Substitutions in a nanobody against tail protein X

The target is tail protein X from Anaerotignum: MKVEILGYEDYITAEGDTFDILAFKYYTNEKLSSYIIQANLDYVDTLIFEQGISLSIPILNMTEVPESLPPWRKGETS

The starting nanobody, numbered sequentially rather than by an antibody scheme: QVQLQESGGGLVQAGGSLRLSCTVSGRISSTSTFGWFRQAAGKGREFVAAMRWITGRTYHTDSVKGRFTISKDSAKNTMYLQMNSLKPEDTAVYYCAHGDRRIGLLQPEKQENWGQGTQVTVSS

Computed backbone of the complex, before any changes:
């Protein structure tokens, strides 16, 4: 899976937001919360947001990459 | 429902330019996002560019950034893709697409409506 960050959009938190909730909201995948965290490192230790915090939300493009082999085995599979 | 129709494809030499049009009919909402995707022979659809309709914010994949420009004419309900400095690698069927919600992940699977596609062929 290759991920491209296309840009950012501002979001103002609601009371009770978490990085995981926001990843689900914007990406339908809470496992992508690390992209939001990396764009908002001032808040890396915030577990639950209060209302009114400004965050930058990465806009993503994700592409499947061909299954790759370890470097020492390239060219041996079909 | 939103209906989409592409036009403007064709054959062009490498280094040339084309402008694609996507005419939109139906209901456009404040959360509508329109995009261009392309599909080369034997491959899946890939993201090219997108626009948040109301705000005009645009996004482009790195391989076309600086060469392709997405734009709109709201009076004509038409979205455009201006393609400059075309390369043979840009050869594909180009589709316009629409999603009616604000999303942060611009994948083919997130699009709700598609046009029929227009062929762009770039000769070397």
């Amino acid at each position: 899976m290759k991920v491209e960050i296309l840009g950012y959009e501002d979001y103002i938190t609601a009371e009770g937001d978490t990085f995981d909730i926001l990843a689900f909201k914007y990406y339908t995948n809470e496992k992508l919360s690390s992209y939001i965290i990396q764009a908002n490192l001032d808040y890396v230790d915030t577990l639950i947001f209060e209302q009114g915090i400004s965050l930058s939300i990465p806009i993503l493009n994700m592409t499947e990459v061909p299954e790759s082999l370890p470097p020492w085995r390239k060219g041996e599979t079909s | 429902q939103v209906q989409l129709q592409e036009s403007g494809g064709g054959l062009v030499q490498a280094g040339g330019s084309l402008r694609l049009s996507c005419t939109v009919s139906g209901r456009i909402s404040s959360t509508s996002t329109f995009g261009w995707f392309r599909q080369a022979a034997g491959k899946g659809r890939e993201f090219v560019a997108a626009m948040r309709w109301i705000t005009g914010r645009t996004y482009h994949t790195d391989s076309v950034k600086g060469r392709f420009t997405i734009s709109k004419d709201s009076a004509k309900n038409t979205m455009y893709l201006q393609m400059n400095s075309l390369k043979p690698e840009d050869t594909a069927v180009y589709y316009c697409a629409h999603g009616d919600r604000r999303i942060g992940l611009l994948q083919p699977e997130k699009q709700e409506n598609w046009g029929q596609g227009t062929q762009v062929t770039v000769s070397s």

All structures and outcomes here come from model predictions, and none has been measured in an experiment.

Trial 1. R57→K/G104→W is predicted to be damaging relative to the starting design, which remains the baseline. In CDR2, R57 hydrogen-bonds to the backbone of target Y8, while in CDR3, G104 forms backbone hydrogen bonds with target Y26 and L60. The variant has no reliable pose. Tryptophan may crowd this close backbone approach, but the lysine could also be responsible.

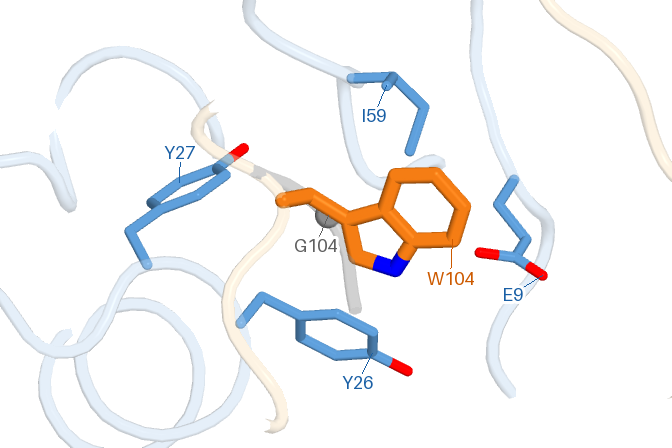
G104→W near target E9, Y26, Y27 and I59, with the old side chain gray, the new one orange and target residues blue. Each close-up shows one of several predicted models, with close polar atoms joined by dashes; only those that persist from model to model count as bonds in the text.

Trial 2. Predicted affinity falls with R102→N. This CDR3 arginine only grazes target E9, yet the variant cannot be placed with confidence. Such a marginal contact does not explain the loss.

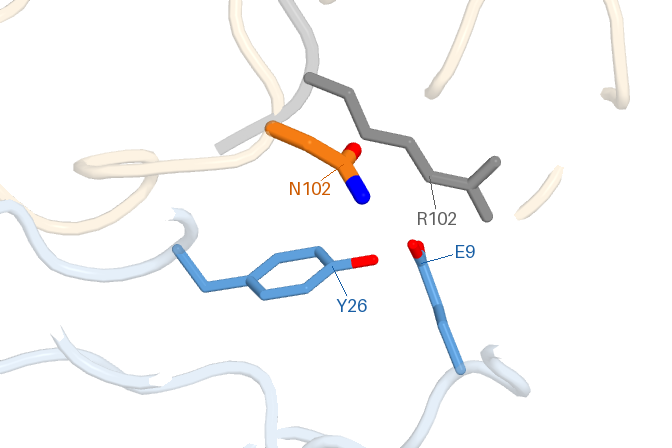
R102→N, overlaid on the baseline pose, with target E9 and Y26.

Trial 3. R102→N/Q107→M is computed to be unfavorable, again with an uncertain pose. Q107, in CDR3, lies against target M62 and hydrogen-bonds to its backbone, a bond that methionine's side chain cannot make. Because R102→N is damaging by itself, this says little about the methionine.

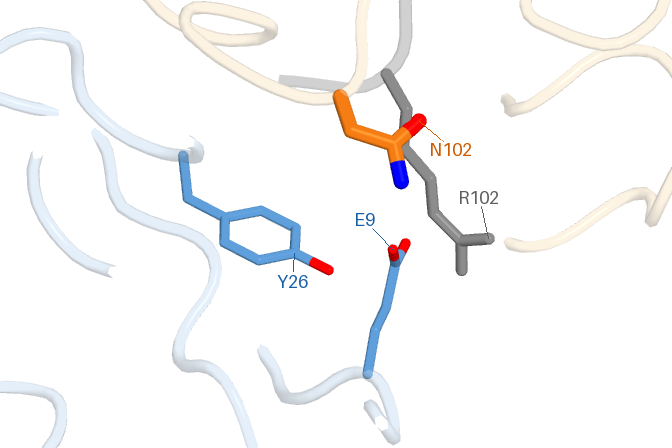
R102→N superimposed on the baseline complex, beside target E9 and Y26.

Trial 4. L106→I is predicted to be neutral, and the baseline keeps its leucine. Both residues rest against target L6 and I59 and pair through the backbone with target L60. This CDR3 position apparently accepts either branching pattern in a hydrophobic side chain of this size.

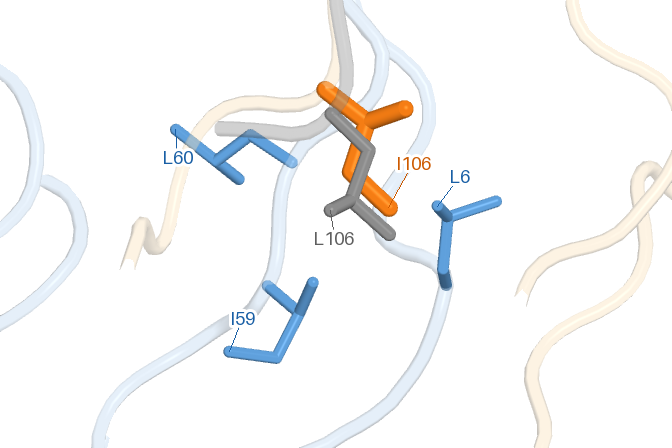
L106→I with target L6, I59 and L60.

Trial 5. The R57→Y/R102→K variant is expected to be a weaker binder. Tyrosine replaces the arginine that bonds to the backbone of target Y8, and lysine retains the positive charge near target E9 on a different head group. With no dependable pose, the effects cannot be separated.

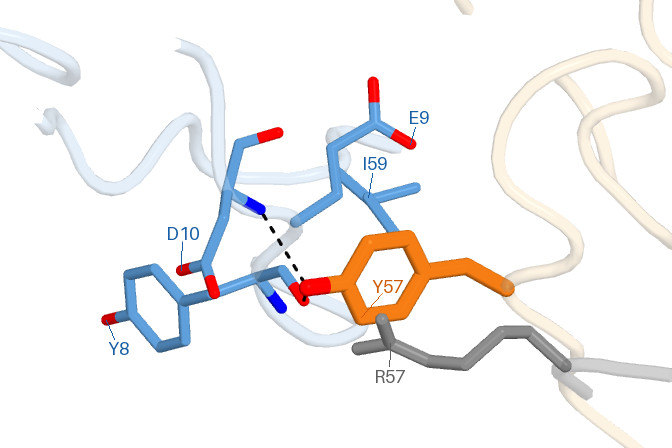
R57→Y near target Y8, E9, D10 and I59.

Trial 6. Y59→N/L105→M is predicted to be strongly deleterious. Y59, in CDR2, covers target L6, G7, E9 and I59 and hydrogen-bonds to E9, while L105, in CDR3, nestles against target Y27, L60 and M62. The variant's pose is unresolved. Asparagine probably cannot replace the ring's broad surface, although flexible methionine may also fit less well than leucine.

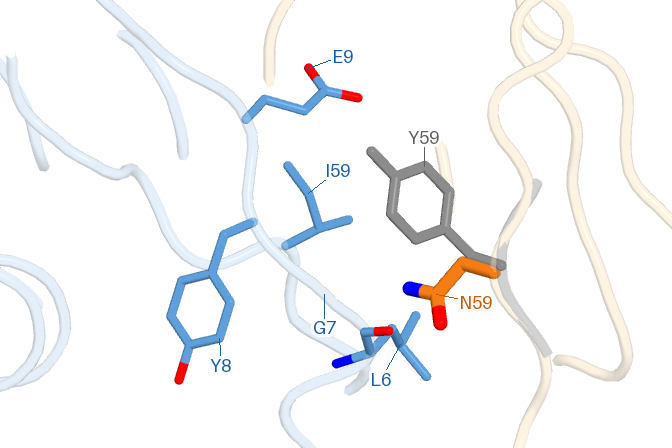
Y59→N, placed on the baseline pose, with target L6, G7, Y8, E9 and I59.

Trial 7. Predicted affinity rises with T55→S/Q107→M, and this variant becomes the baseline. Neither threonine nor serine at CDR2 position 55 touches the target consistently. M107 gives up the hydrogen bond to target M62 but still lies against that residue. A nonpolar partner may suit the target's methionine, though neither substitution can be credited alone.

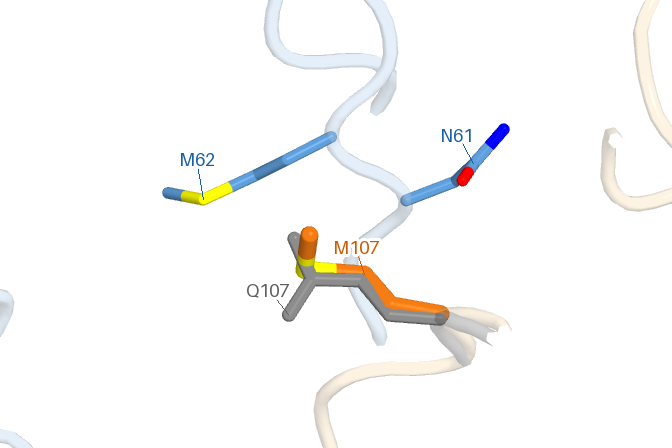
Q107→M beside target N61 and M62.

Trial 8. On the new baseline, R102→N is computed to be highly unfavorable. The arginine now leans on target Y26, and its replacement leaves no trustworthy pose. Asparagine may give up that packing without offering anything in return in this background.

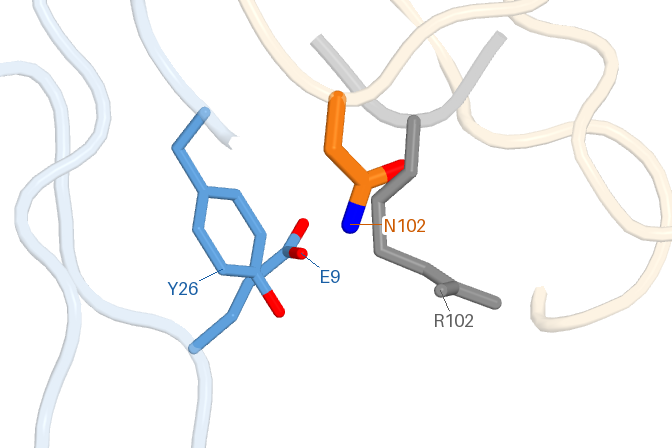
R102→N, mapped onto the baseline pose, near target E9 and Y26.

Trial 9. R102→D is predicted to be advantageous and is carried forward. Where arginine lay against target Y26, aspartate forms a salt bridge with K25 on the same helix. Reversing the charge plausibly helps by giving this lysine a complementary partner.

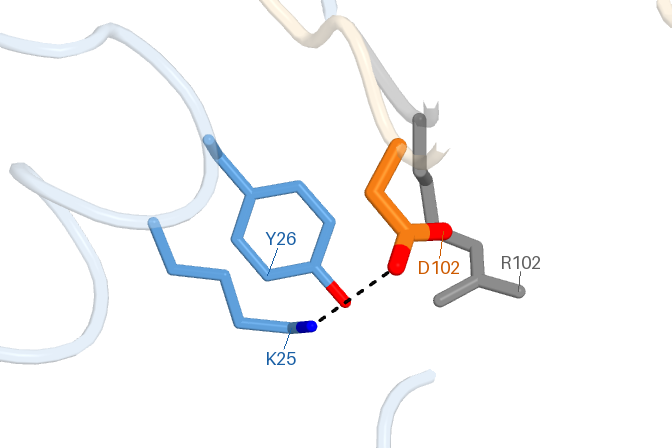
R102→D with target K25 and Y26.

Trial 10. Predicted affinity falls sharply with Y59→W/G104→K, and no convincing pose emerges. Tryptophan is bulkier than tyrosine and lacks its hydroxyl, a natural partner for target E9. Lysine adds a long, charged side chain where the binder's backbone meets target Y26 and L60. Either could disrupt the fit.

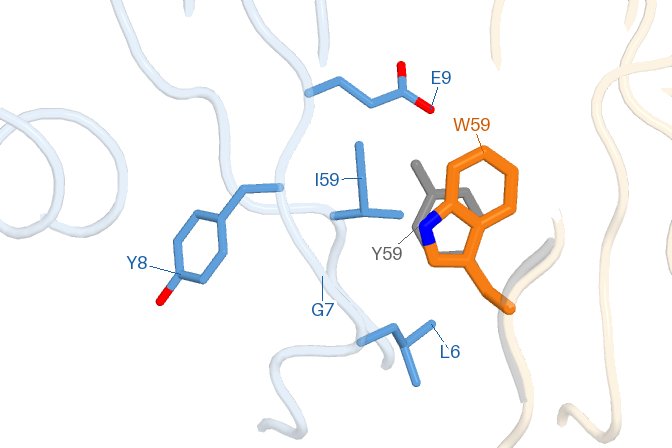
Y59→W, laid over the baseline pose, with target L6, G7, Y8, E9 and I59.

Trial 11. R52→L/L106→W is predicted to be deleterious. Leucine at CDR2 position 52 loses the salt bridge to target E9, which binder R57 takes over. W106 retains the backbone bond to target L60 and the contact with L6, but no longer lies against I59. The replacement bridge may be an imperfect substitute, or the large ring may fit poorly.

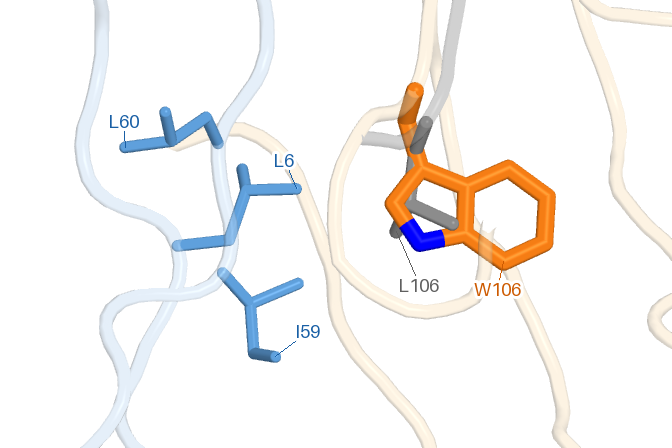
L106→W among target L6, I59 and L60.

Trial 12. With Q111→F, the design is expected to be a much stronger binder, and it becomes the baseline. Neither residue at this CDR3 position makes lasting contact with the target. Elsewhere, binder L105 gains a backbone hydrogen bond with target Y26 and packing against N61. Binder L106 loses contact with target L6, and framework D62 loses its backbone bond to target E4. Phenylalanine may act indirectly by shaping CDR3, but the contacts do not establish this.

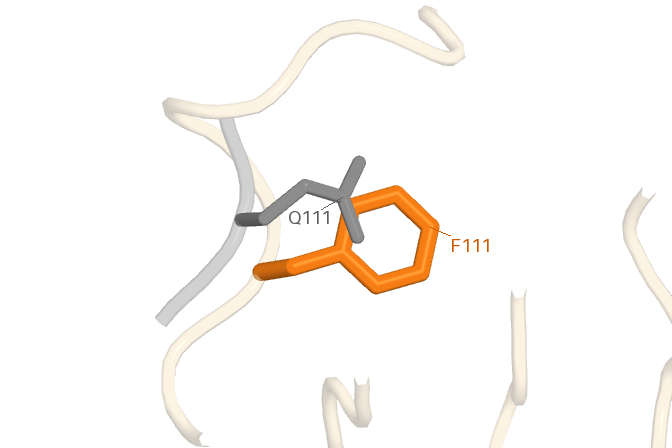
Q111→F, with no target residue near enough to be drawn.

Trial 13. L106→Y is computed to be unfavorable. Tyrosine preserves the contacts with target I59 and L60 and regains the one with L6. Binder D62 bonds to target E4 again, and binder K110 gains a hydrogen bond to the backbone of target Y27. These additions do not explain the outcome. A large ring with a polar tip may simply suit this aliphatic patch less well.

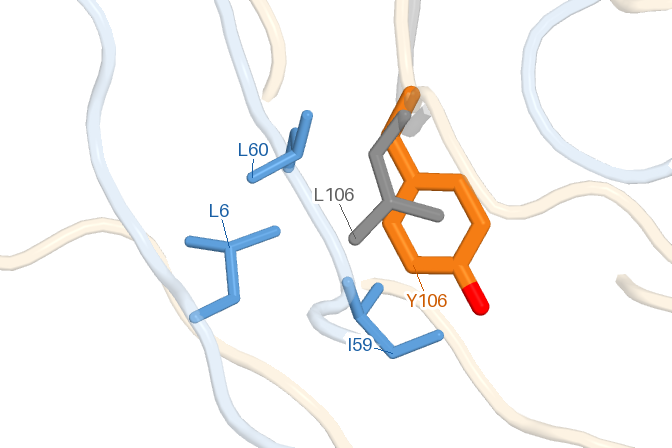
L106→Y alongside target L6, I59 and L60.

Trial 14. R57→N/L106→G is predicted to be severely damaging, and its pose is uncertain. Asparagine may be too short to reach the backbone of target Y8. Glycine removes the side chain that covers target I59 and could loosen the segment paired with L60. The cost cannot be assigned to either alone.

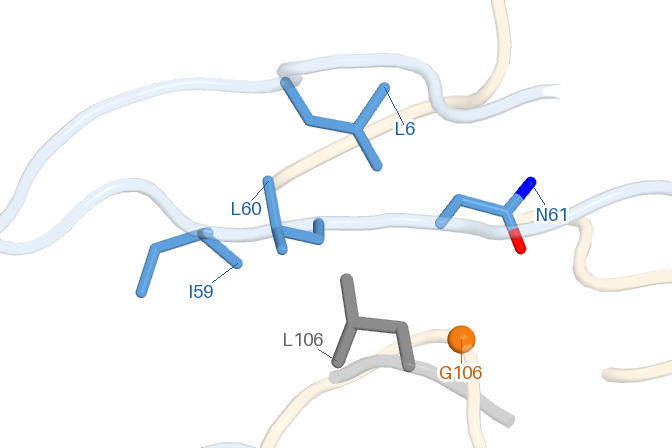
L106→G, superimposed on the baseline pose, with target L6, I59, L60 and N61.

Trial 15. Y59→L/I103→E brings a large fall in predicted affinity. L59 still touches target L6 and I59 but loses G7 and E9, including the hydrogen bond. In CDR3, E103 only skims target Y26 and I59, as isoleucine did, but puts a charge beside these largely nonpolar residues. Binder D102 loses its salt bridge to target K25, and binder L105 its backbone bond with Y26. Renewed contacts from binder D62 to target E4 and binder L106 to target L6 apparently do not compensate.

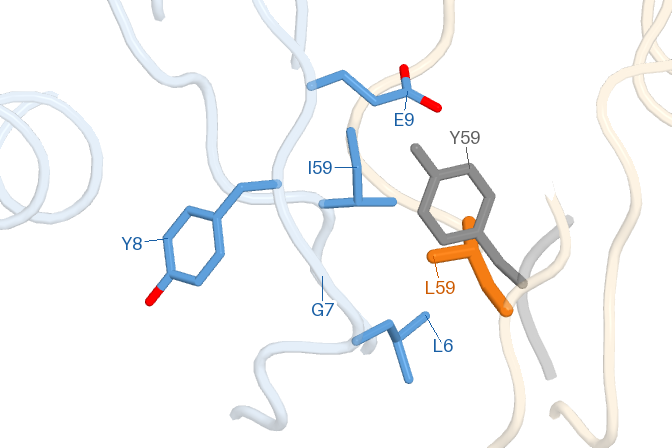
Y59→L against target L6, G7, Y8, E9 and I59.

Trial 16. D102→N/K110→N is predicted to be beneficial and is adopted. N102 gives up the salt bridge to target K25 and only brushes Y26. In CDR3, N110 loses lysine's hydrogen bond to target T28 and makes just faint contact with Y27 and T28, while binder D62 recovers its backbone bond to target E4. These contacts do not readily explain the gain. Asparagine at 102 was damaging in trials 2 and 8, so its effect seems to depend on the surrounding sequence.

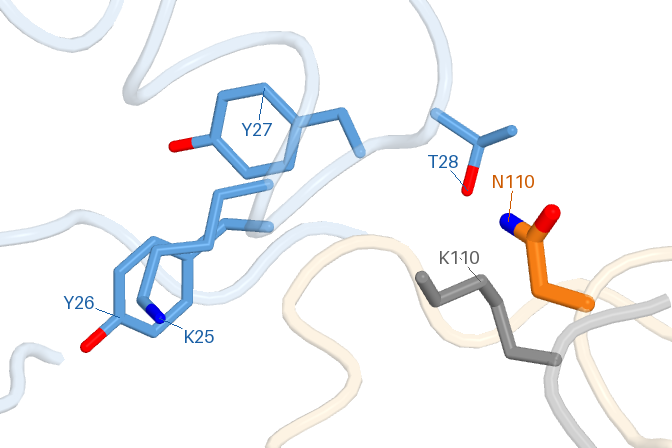
K110→N near target K25, Y26, Y27 and T28.

The best design carries T55→S/R102→N/Q107→M/K110→N/Q111→F. It has a confidently modelled interface and is expected to be a much stronger binder than the starting nanobody.

Its sequence is: QVQLQESGGGLVQAGGSLRLSCTVSGRISSTSTFGWFRQAAGKGREFVAAMRWISGRTYHTDSVKGRFTISKDSAKNTMYLQMNSLKPEDTAVYYCAHGDRNIGLLMPENFENWGQGTQVTVSS

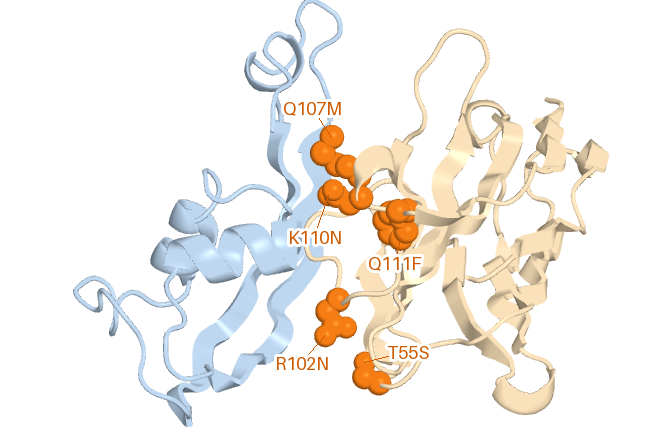
The final complex, with the target pale blue, the binder pale orange and the side chains that differ from the start as orange spheres.

The predictions favor a binder whose CDR3 backbone, at positions 104 to 106, hydrogen-bonds to target Y26 and L60. Nonpolar side chains accompany these bonds: L105 against target Y27, L60, N61 and M62, leucine or isoleucine at 106 against I59, and M107 against M62. Position 104 is best left as glycine, although its replacements appear only in pairs.

Along target residues 4 to 9, the favored design keeps Y59 for packing and its hydrogen bond to E9, R52 for the salt bridge to E9, and R57 for the backbone of Y8. Every variant altering these binder positions is predicted to be weaker, though each carries another substitution. Framework F47 covers target L6 and N61, and framework T61 and D62 bond to target E4, despite the like charges of D62 and E4.

At the edge, binder R101 hydrogen-bonds to target T28. Position 102 can use aspartate to reach target K25, or asparagine in the background carrying F111 and N110. Phenylalanine at 111 is strongly favored without any steady target contact. The predictions argue against aromatic residues or glycine at 106, most directly against tyrosine, and against assuming that added contacts mean higher affinity.